# Antibody recognition of a loop-rich site on a secreted protein

The target is a secreted protein, or possibly one domain of it.

Target sequence: MTTYVITIPGTFLRDPSDDVRSALVRLLRPADPHHTSLGQQEDLDLLTVNDDNTFSIRLEVTADDSRNAEEDAKRTAASALREAGFAPDEAPLGPATVTGIDNQA

Starting antibody Fv: VH: EVQLQQSGAELVRAGSSVKMSCKASGYDLSKYFMNWVKQRPGQGLEWIGYIFERLNITKYNEKFKGKTTLTVDKSSSTAYMQLRSLTSEDSAVYFCARLTVGKDGKWFDYWGQGTTLTVSS VL: DISMTQGTSSLSARLGDRVTISCRASQDVDKYLNWYQQKPDGTVSLLIYYASNLYSGVPSRFSGSGSGTDYSLTISTLEQEDIATYFCQQSYSSDTTFGGGTKLEIK

The predicted pose of the binder on its target:
């Protein structure tokens, strides 16, 4: 099992309210990369929303390999968006990628 | 001004494939889902699927999986739909339509003029 | 899938009449219900979204109403250019579906 930081790009097709943004952060907080040494050292934000409504979600995921980590992270992000009121065609998610590996022992 | 211009009518033989186009102008095609809709003569409208080019997302109505491939060429602002293994059941008018999402739901605010496909035996 | 039923497939009315077209969903769609007009030449355009919101540029004689499973489109004073087929659509689910259409003709 290895701990990965996974980045998932997305786009809000309607404006997320401050309440929605807060709800997303709360739902994703268990996977906040700041729980890892890498996330703290690099100050990796859980959620970044840009002025054009593009966003990035960064999650800590422990998995057997990077492919499983990417799948798990994308599933977690999609579930959080659905619970926050965004169907898959209202805040589409792009491919998940590994952007960090926490090798701190 | 937003416009969706579709390719011309097609007459094709059963068993072949066809690829039709939908050229978007007046907006950035990569920022909206492009949808495709089928209308057989005397029947209603049937959603085929959508594509979101910016994030490489496609989704198909289960009835059209295996039949249909949706693609986008961003450089020409053109969406494409390919239908394979054509039968008479594929004879229809096919529309492209842009999905707009708002706080009050989502809707197809711009439609292409339709492409008529006739499949001969 | 959510099925959409337009109970009348064809409707005849005179110019100036008040016309109402109905649409029923197989389950509650929470006003995520849109109306489209298809002219005789095949052109499709949006009229109403979210059950009752008039789309920009659509004449004010068009209105929508309803909630739950039952929705309607009303034309207050029928004009010649309103001769068309009208479709409802639910956008409650990502697998969107349309009603069978109601063709409106002049008597």
């Amino acid at each position: 099992m290895t701990t990965y930081v996974i980045t998932i790009p997305g786009t809000f097709l309607r404006d997320p309210s401050d309440d929605v943004r807060s709800a997303l952060v709360r739902l994703l907080r268990p996977a906040d990369p700041h729980h890892t040494s890498l996330g703290q050292q690099e100050d990796l934000d859980l959620l970044t929303v840009n002025d054009d409504n593009t966003f990035s979600i960064r999650l800590e995921v422990t998995a057997d390999d990077s492919r499983n980590a990417e799948e798990d992270a994308k599933r977690t992000a999609a579930s959080a968006l659905r619970e926050a009121g965004f169907a898959p065609d209202e805040a589409p998610l792009g491919p998940a990628t590994v952007t960090g590996i926490d090798n701190q022992a | 001004e937003v416009q969706l211009q579709q390719s011309g009518a097609e007459l094709v033989r059963a068993g072949s494939s066809v690829k039709m186009s939908c050229k978007a102008s007046g907006y950035d095609l990569s920022k909206y889902f492009m949808n495709w809709v089928k209308q057989r003569p005397g029947q209603g409208l049937e959603w085929i699927g959508y594509i979101f080019e910016r994030l490489n997302i496609t989704k198909y109505n289960e009835k059209f999986k295996g039949k249909t491939t949706l693609t986008v060429d961003k450089s020409s602002s053109t969406a494409y739909m390919q239908l394979r293994s054509l039968t008479s059941e594929d004879s229809a008018v096919y529309f492209c339509a842009r999905l707009t999402v708002g706080k009050d739901g989502k809707w197809f605010d711009y439609w292409g003029q339709g492409t008529t496909l006739t499949v001969s035996s | 899938d959510i099925s959409m039923t337009q109970g009348t497939s064809s409707l005849s009315a005179r110019l100036g009449d008040r016309v109402t077209i109905s649409c029923r969903a197989s389950q509650d769609v929470d006003k995520y219900l849109n109306w489209y007009q298809q002219k005789p030449d095949g052109t499709v355009s949006l009229l109403i979204y979210y059950a009752s919101n008039l789309y920009s540029g659509v004449p004010s004689r068009f209105s929508g109403s309803g909630s739950g499973t039952d929705y309607s489109l009303t034309i207050s004073t029928l004009e010649q250019e309103d001769i068309a087929t009208y479709f409802c659509q639910q956008s409650y689910s990502s697998d969107t579906t349309f009603g069978g259409g109601t063709k409106l003709e002049i008597k």

The site consists mostly of loops and short stretches of strand. It offers nonpolar surface at L13 and P92, polar groups at G10 and T11, and charges that include R14, D15 and D89.

Antibody residues carry H: or L: for the heavy or light chain, each numbered sequentially; target residues have no prefix. Structures and outcomes alike come from a model's assessment of the interface, with nothing measured in a lab. Each step modifies the current lead, initially the starting design, and is compared with it.

## 1. H:K106→P

H:K106, in CDR-H3, lies against D89 and forms salt bridges with D89 and E90. With proline, predicted affinity is far lower, and the model finds no reliable binding arrangement. Losing the positive charge, constraining the loop's backbone, or both could be responsible.

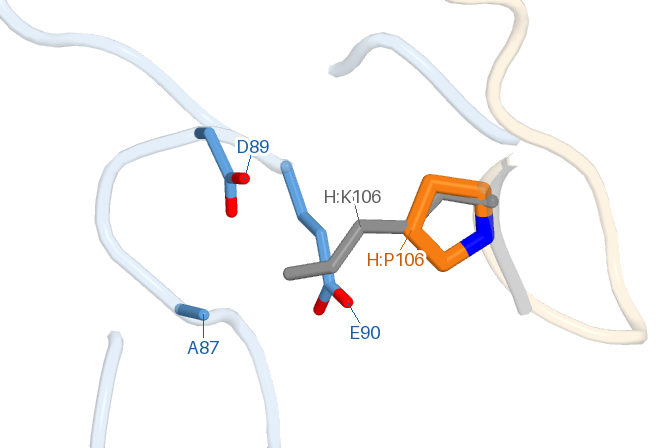
H:K106→P overlaid on the lead's pose, with the old side chain gray, the new one orange, and target residues A87, D89 and E90 blue. Only one of the repeated predictions is pictured each time, with dashes for its possible hydrogen bonds; some don't hold up in repeat predictions, and the text doesn't count them.

## 2. H:K31→R, H:F52→M and H:L55→D

H:K31 grazes L13, while in CDR-H2, H:F52 contacts L13 and P92 and H:L55 covers G10, P92, L93 and G94. Predicted affinity falls sharply. The complex becomes uncertain; placing aspartate against a largely nonpolar patch is a plausible cause, although no change is isolated.

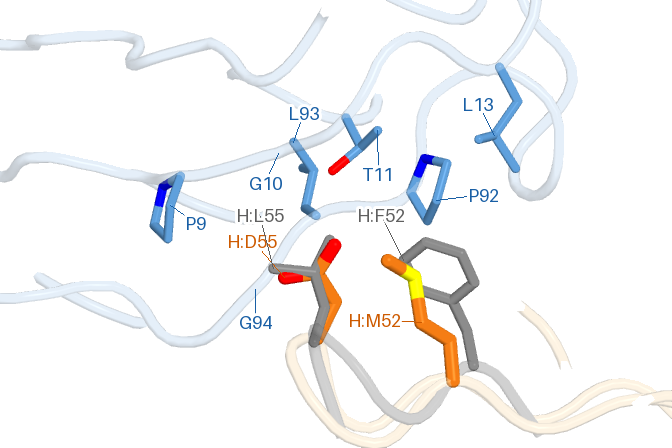
H:L55→D and H:F52→M near G10, L13, P92, L93 and G94.

## 3. H:Y50→R and H:I57→E

In CDR-H2, H:Y50 rests against D89 and H:I57 against P92. The pair of changes gives much lower predicted affinity, with no dependable placement of the antibody. Arginine might seem suited to D89, but two new charges may be poor substitutes for aromatic and aliphatic packing.

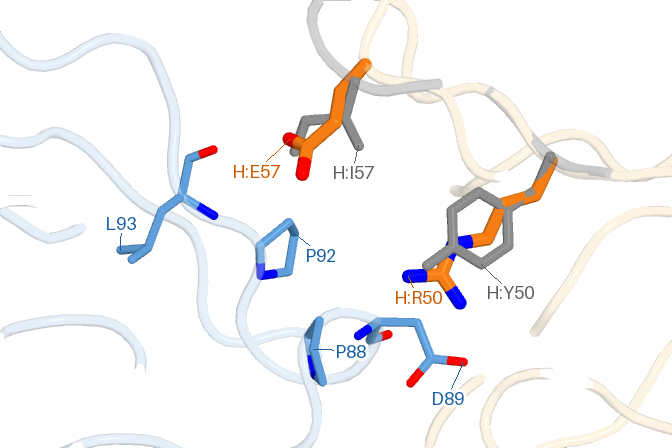
H:I57→E and H:Y50→R overlaid on the lead's pose beside P88, D89, P92 and L93.

## 4. H:I57→V

This change removes one carbon from the isoleucine that meets P92. Predicted affinity is higher, and the variant becomes the current lead. Valine only brushes P92 and L93, while H:K106 gains packing against E90. A smaller side chain may let neighbouring parts of the interface settle closer.

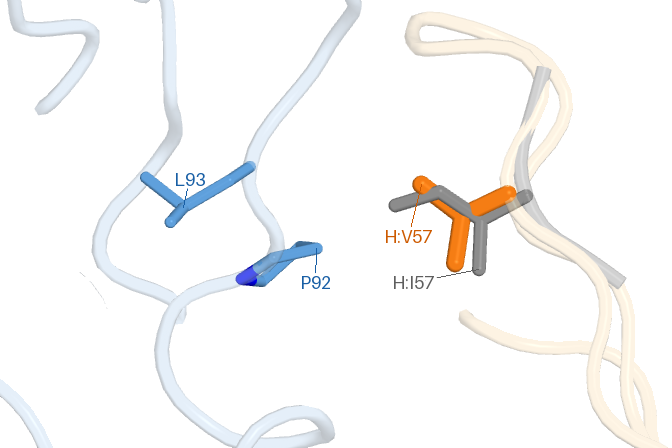
H:I57→V beside P92 and L93.

## 5. H:K31→V

H:K31, in CDR-H1, makes only marginal contact with L13. Valine lowers predicted affinity and is not kept. It touches L13 just as lightly, so the contacts do not explain the loss.

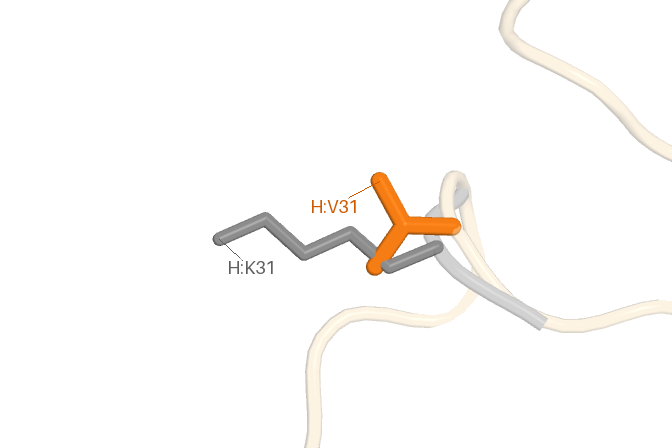
H:K31→V, with no target residue near enough to draw.

## 6. H:S30→T, H:G102→R and L:D30→S

H:S30 and L:D30, in the first CDR of each chain, have no lasting target contact; H:G102, in CDR-H3, skims R14. Together the changes raise predicted affinity, and all three enter the current lead. Arginine likewise only skims R14, and the other two remain unengaged. The added net positive charge might suit this acidic target, but no direct contact accounts for the gain.

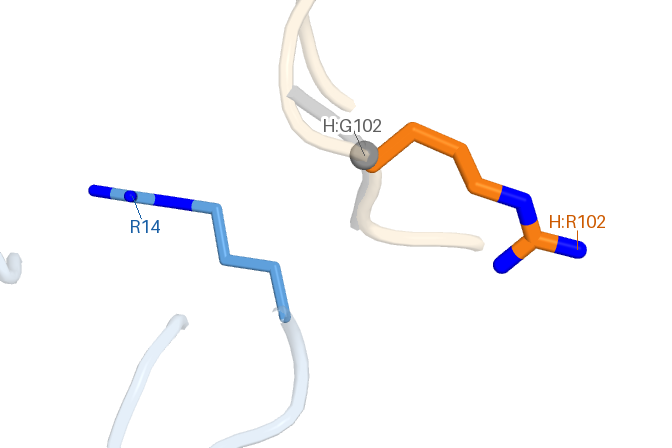
H:G102→R beside R14.

## 7. H:E53→L, H:N56→D and L:T96→S

None of these residues, two in CDR-H2 and one in CDR-L3, consistently touches the target. Predicted affinity is far lower after the changes. The replacements make no stable contacts either, leaving the result unexplained, though an effect on loop shape is possible.

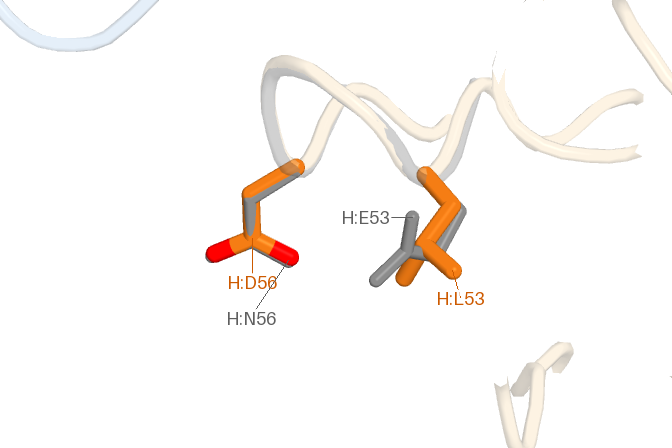
H:E53→L and H:N56→D, with no target residue within drawing range.

## 8. H:F52→S and H:D104→S

In the current lead, H:F52 lies against T11, L13 and P92, whereas H:D104 in CDR-H3 has no regular partner. The two serines give higher predicted affinity and are carried forward.

Neither holds a target contact, but the antibody shifts. H:F33, H:Y50 and H:L99 leave D89; H:F33 gains T11, H:Y50 gains L13, and H:R54 hydrogen-bonds to the G10 backbone. Removing the bulky ring may permit this new fit, although removing the negative charge could also contribute.

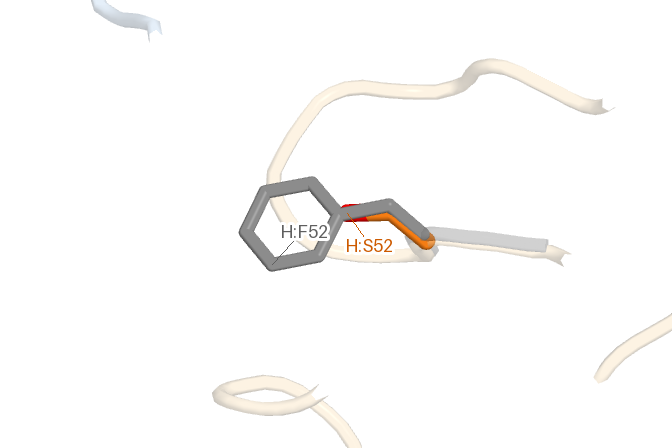
H:F52→S with the previous binder overlaid on the new pose and no target residue close enough to draw.

## 9. H:F33→Y and H:V101→I

H:F33, in CDR-H1, now spans T11, L13 and P92, and H:V101, in CDR-H3, meets L13 and N53. Enlarging both makes predicted affinity much lower. No convincing complex emerges, suggesting that at least one position has little room for an extra hydroxyl or carbon.

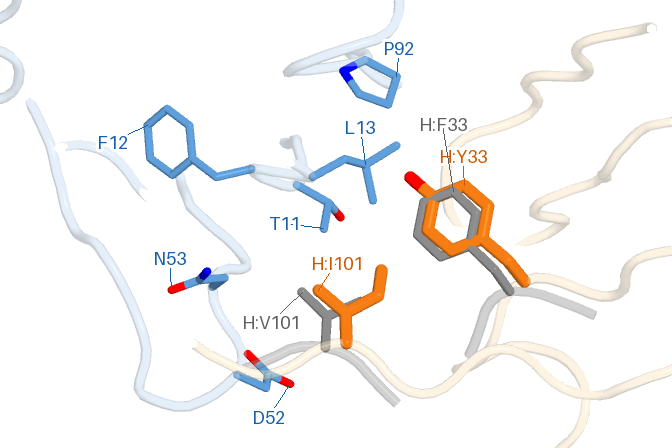
H:V101→I and H:F33→Y near T11, L13, N53 and P92.

## 10. H:K106→I and L:D95→S

H:K106 now lies against L13 and hydrogen-bonds to its backbone, while L:D95, in CDR-L3, sits near the similarly charged D89. Predicted affinity drops steeply, and the binding geometry is unresolved. Isoleucine's side chain cannot donate a hydrogen bond, a loss that may outweigh any relief of repulsion by serine.

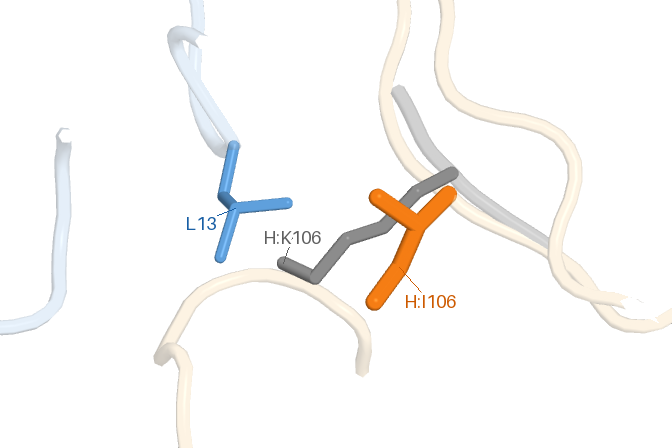
H:K106→I overlaid on the lead's pose beside L13.

## 11. L:Y32→Q

The ring of L:Y32, in CDR-L1, rests against R14. Predicted affinity is essentially unchanged with glutamine, and the current lead keeps tyrosine. Glutamine has no persistent partner; elsewhere H:V57 gains packing with P92 and H:N56 loses P95. The ring's contact appears dispensable, or its loss is offset.

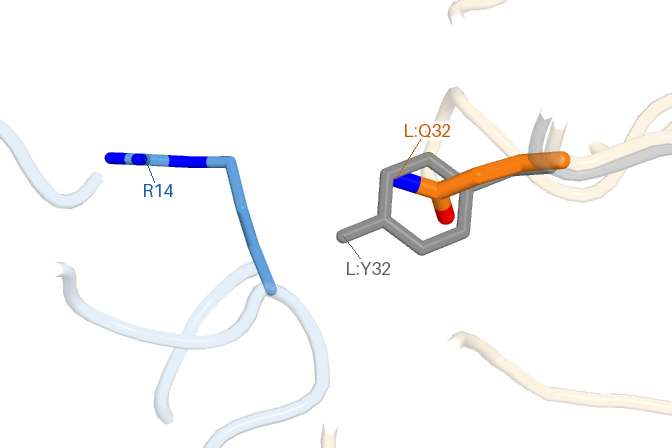
L:Y32→Q beside R14.

## 12. H:L99→F, H:V101→I and L:S94→G

In CDR-H3, H:L99 grazes L13 and H:V101 contacts L13 and N53; in CDR-L3, L:S94 touches and hydrogen-bonds to D89. This step yields lower predicted affinity.

The antibody moves, leaving phenylalanine and glycine unengaged and isoleucine in glancing contact with T11 to L13 and D51 to N53. H:F33 loses P92, and L:D95 no longer lies near D89. Extra bulk in CDR-H3 or the missing serine hydroxyl could underlie the decline.

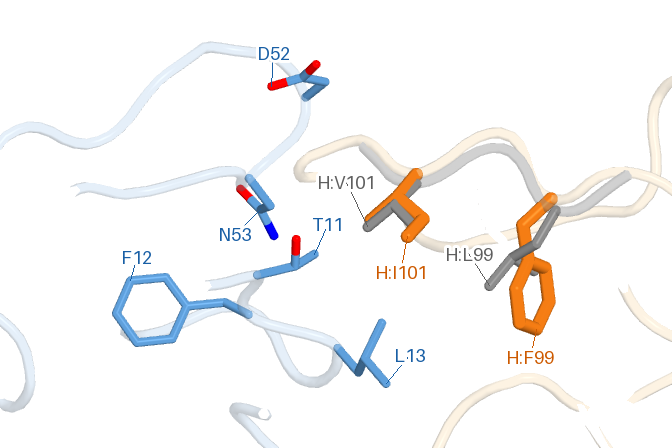
H:V101→I and H:L99→F near T11, F12, L13, D52 and N53.

## 13. H:R54→Y, H:V57→F and L:Y92→K

H:R54 hydrogen-bonds to T11 and the G10 backbone and lies against T54. H:V57 brushes P92 and L93, while L:Y92, in CDR-L3, holds R14 through packing and a hydrogen bond from its own backbone. Predicted affinity is lower with the three changes.

H:F57 packs against D89 and P92, and L:D95 is no longer close to D89, but H:Y54 only skims P9, T11 and P95, and L:K92 loses R14. The lost hydrogen bonds probably outweigh the added packing, and lysine may also repel R14.

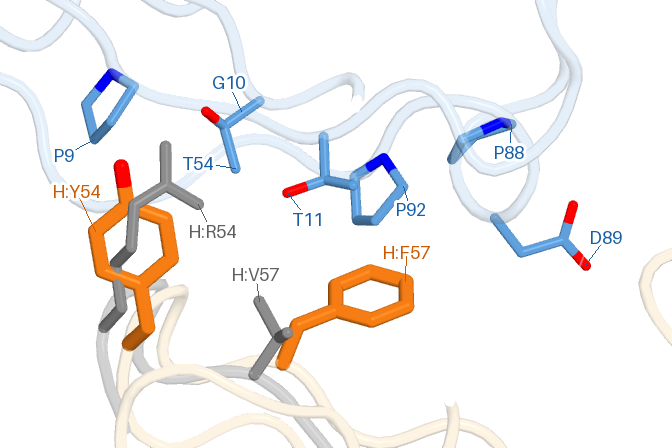
H:R54→Y and H:V57→F near G10, T11, T54, D89 and P92.

## 14. H:F33→Y, H:R54→K and L:Y92→I

These changes alter the ring over T11, L13 and P92, the arginine bonded to G10 and T11, and the tyrosine against R14. The result is far lower predicted affinity, without a trustworthy model of the complex. Lysine cannot reproduce arginine's spread of hydrogen-bond donors, which may matter. H:F33→Y is also suspect because it recurs from step 9, but neither step isolates it.

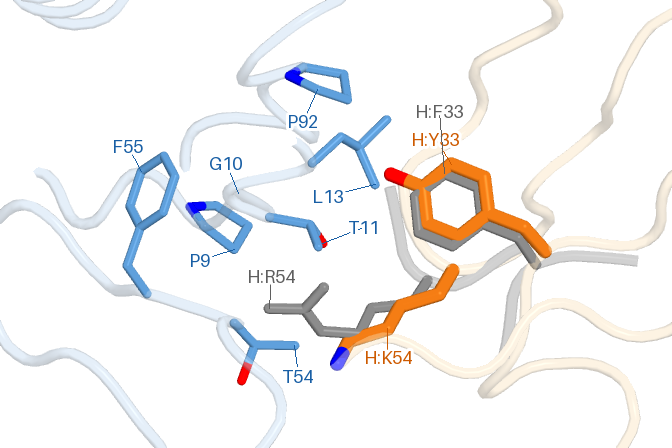
H:F33→Y and H:R54→K near G10, T11, L13, T54 and P92.

## 15. H:L55→Y

H:L55 fits against P9, G10, P92 and G94. This single change makes predicted affinity much lower. Tyrosine contacts G10, T11, L93 and G94 and hydrogen-bonds to T11 and the G10 backbone, while H:R54 loses those same bonds and its contact with T54. The larger ring seems to displace its neighbour, so its new bonds come at the expense of existing ones.

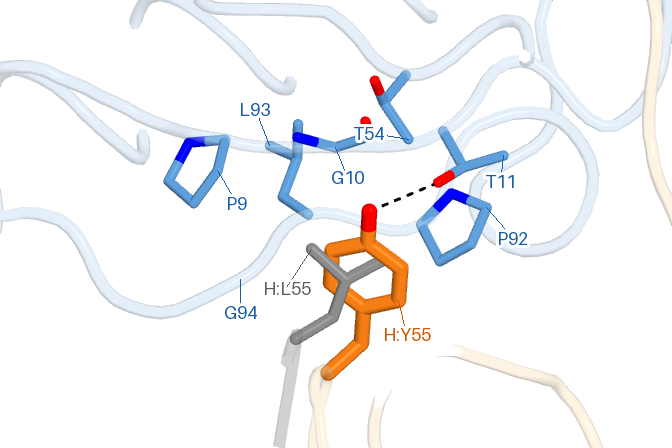
H:L55→Y among P9, G10, T11, T54, P92, L93 and G94.

## 16. H:R102→N, L:Y92→F and L:S93→D

H:R102 lightly touches D51, D52 and N53. L:Y92 packs against and hydrogen-bonds to R14, which L:S93 just reaches. Predicted affinity is far lower, and the model cannot place the antibody with confidence. Removing a positive charge near two aspartates while adding a negative one may weaken attraction to the target, though the lost tyrosine hydroxyl could also matter.

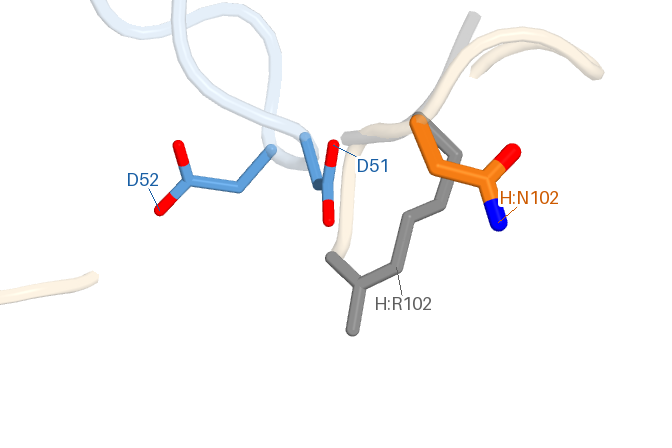
H:R102→N overlaid on the lead's pose beside D51 and D52.

## The resulting design and what the target favors

The best design is the lead from step 8, with far higher predicted affinity than the start and a confidently modelled interface. It carries H:S30→T, H:F52→S, H:I57→V, H:G102→R, H:D104→S and L:D30→S.

Final sequence: VH: EVQLQQSGAELVRAGSSVKMSCKASGYDLTKYFMNWVKQRPGQGLEWIGYISERLNVTKYNEKFKGKTTLTVDKSSSTAYMQLRSLTSEDSAVYFCARLTVRKSGKWFDYWGQGTTLTVSS VL: DISMTQGTSSLSARLGDRVTISCRASQDVSKYLNWYQQKPDGTVSLLIYYASNLYSGVPSRFSGSGSGTDYSLTISTLEQEDIATYFCQQSYSSDTTFGGGTKLEIK

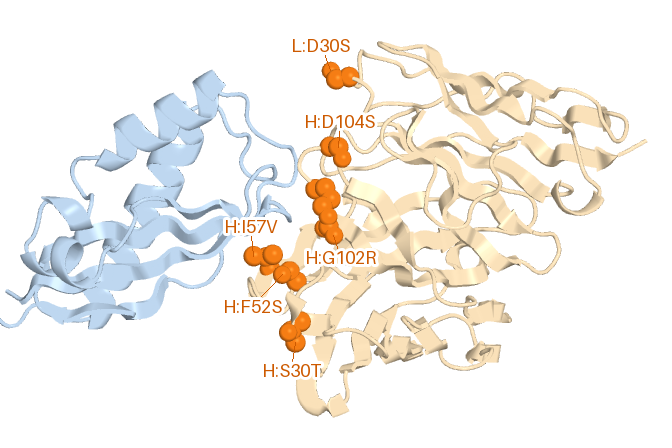
The final complex, with the target pale blue, the binder pale orange and side chains that differ from the start as orange spheres.

The predictions favor a closely fitted nonpolar centre: phenylalanine at H:33, tyrosine at H:50 and valine at H:101 around L13, with leucine at H:55 against the prolines and glycines. Nearby, they favor smaller residues, namely valine at H:57 and serine at H:52, the latter tested only together with H:D104→S.

Around this centre, the favored design supplies hydrogen-bond donors: H:R54 for G10 and T11, H:K106 for the L13 backbone, and L:S94 for D89. L:Y92 holds R14, where the ring of L:Y32 seems less important. H:K59 and H:K103 form salt bridges with D89 and D15 respectively, although neither is tested and H:K103 also lies near the positive R21.

The predictions argue against proline at H:106, tyrosine at H:55 and valine at H:31. Combined changes suggest, less firmly, avoiding acidic residues at H:55 and H:57, extra bulk at H:33, H:99 and H:101, and replacement of H:R54, H:K106 or L:Y92.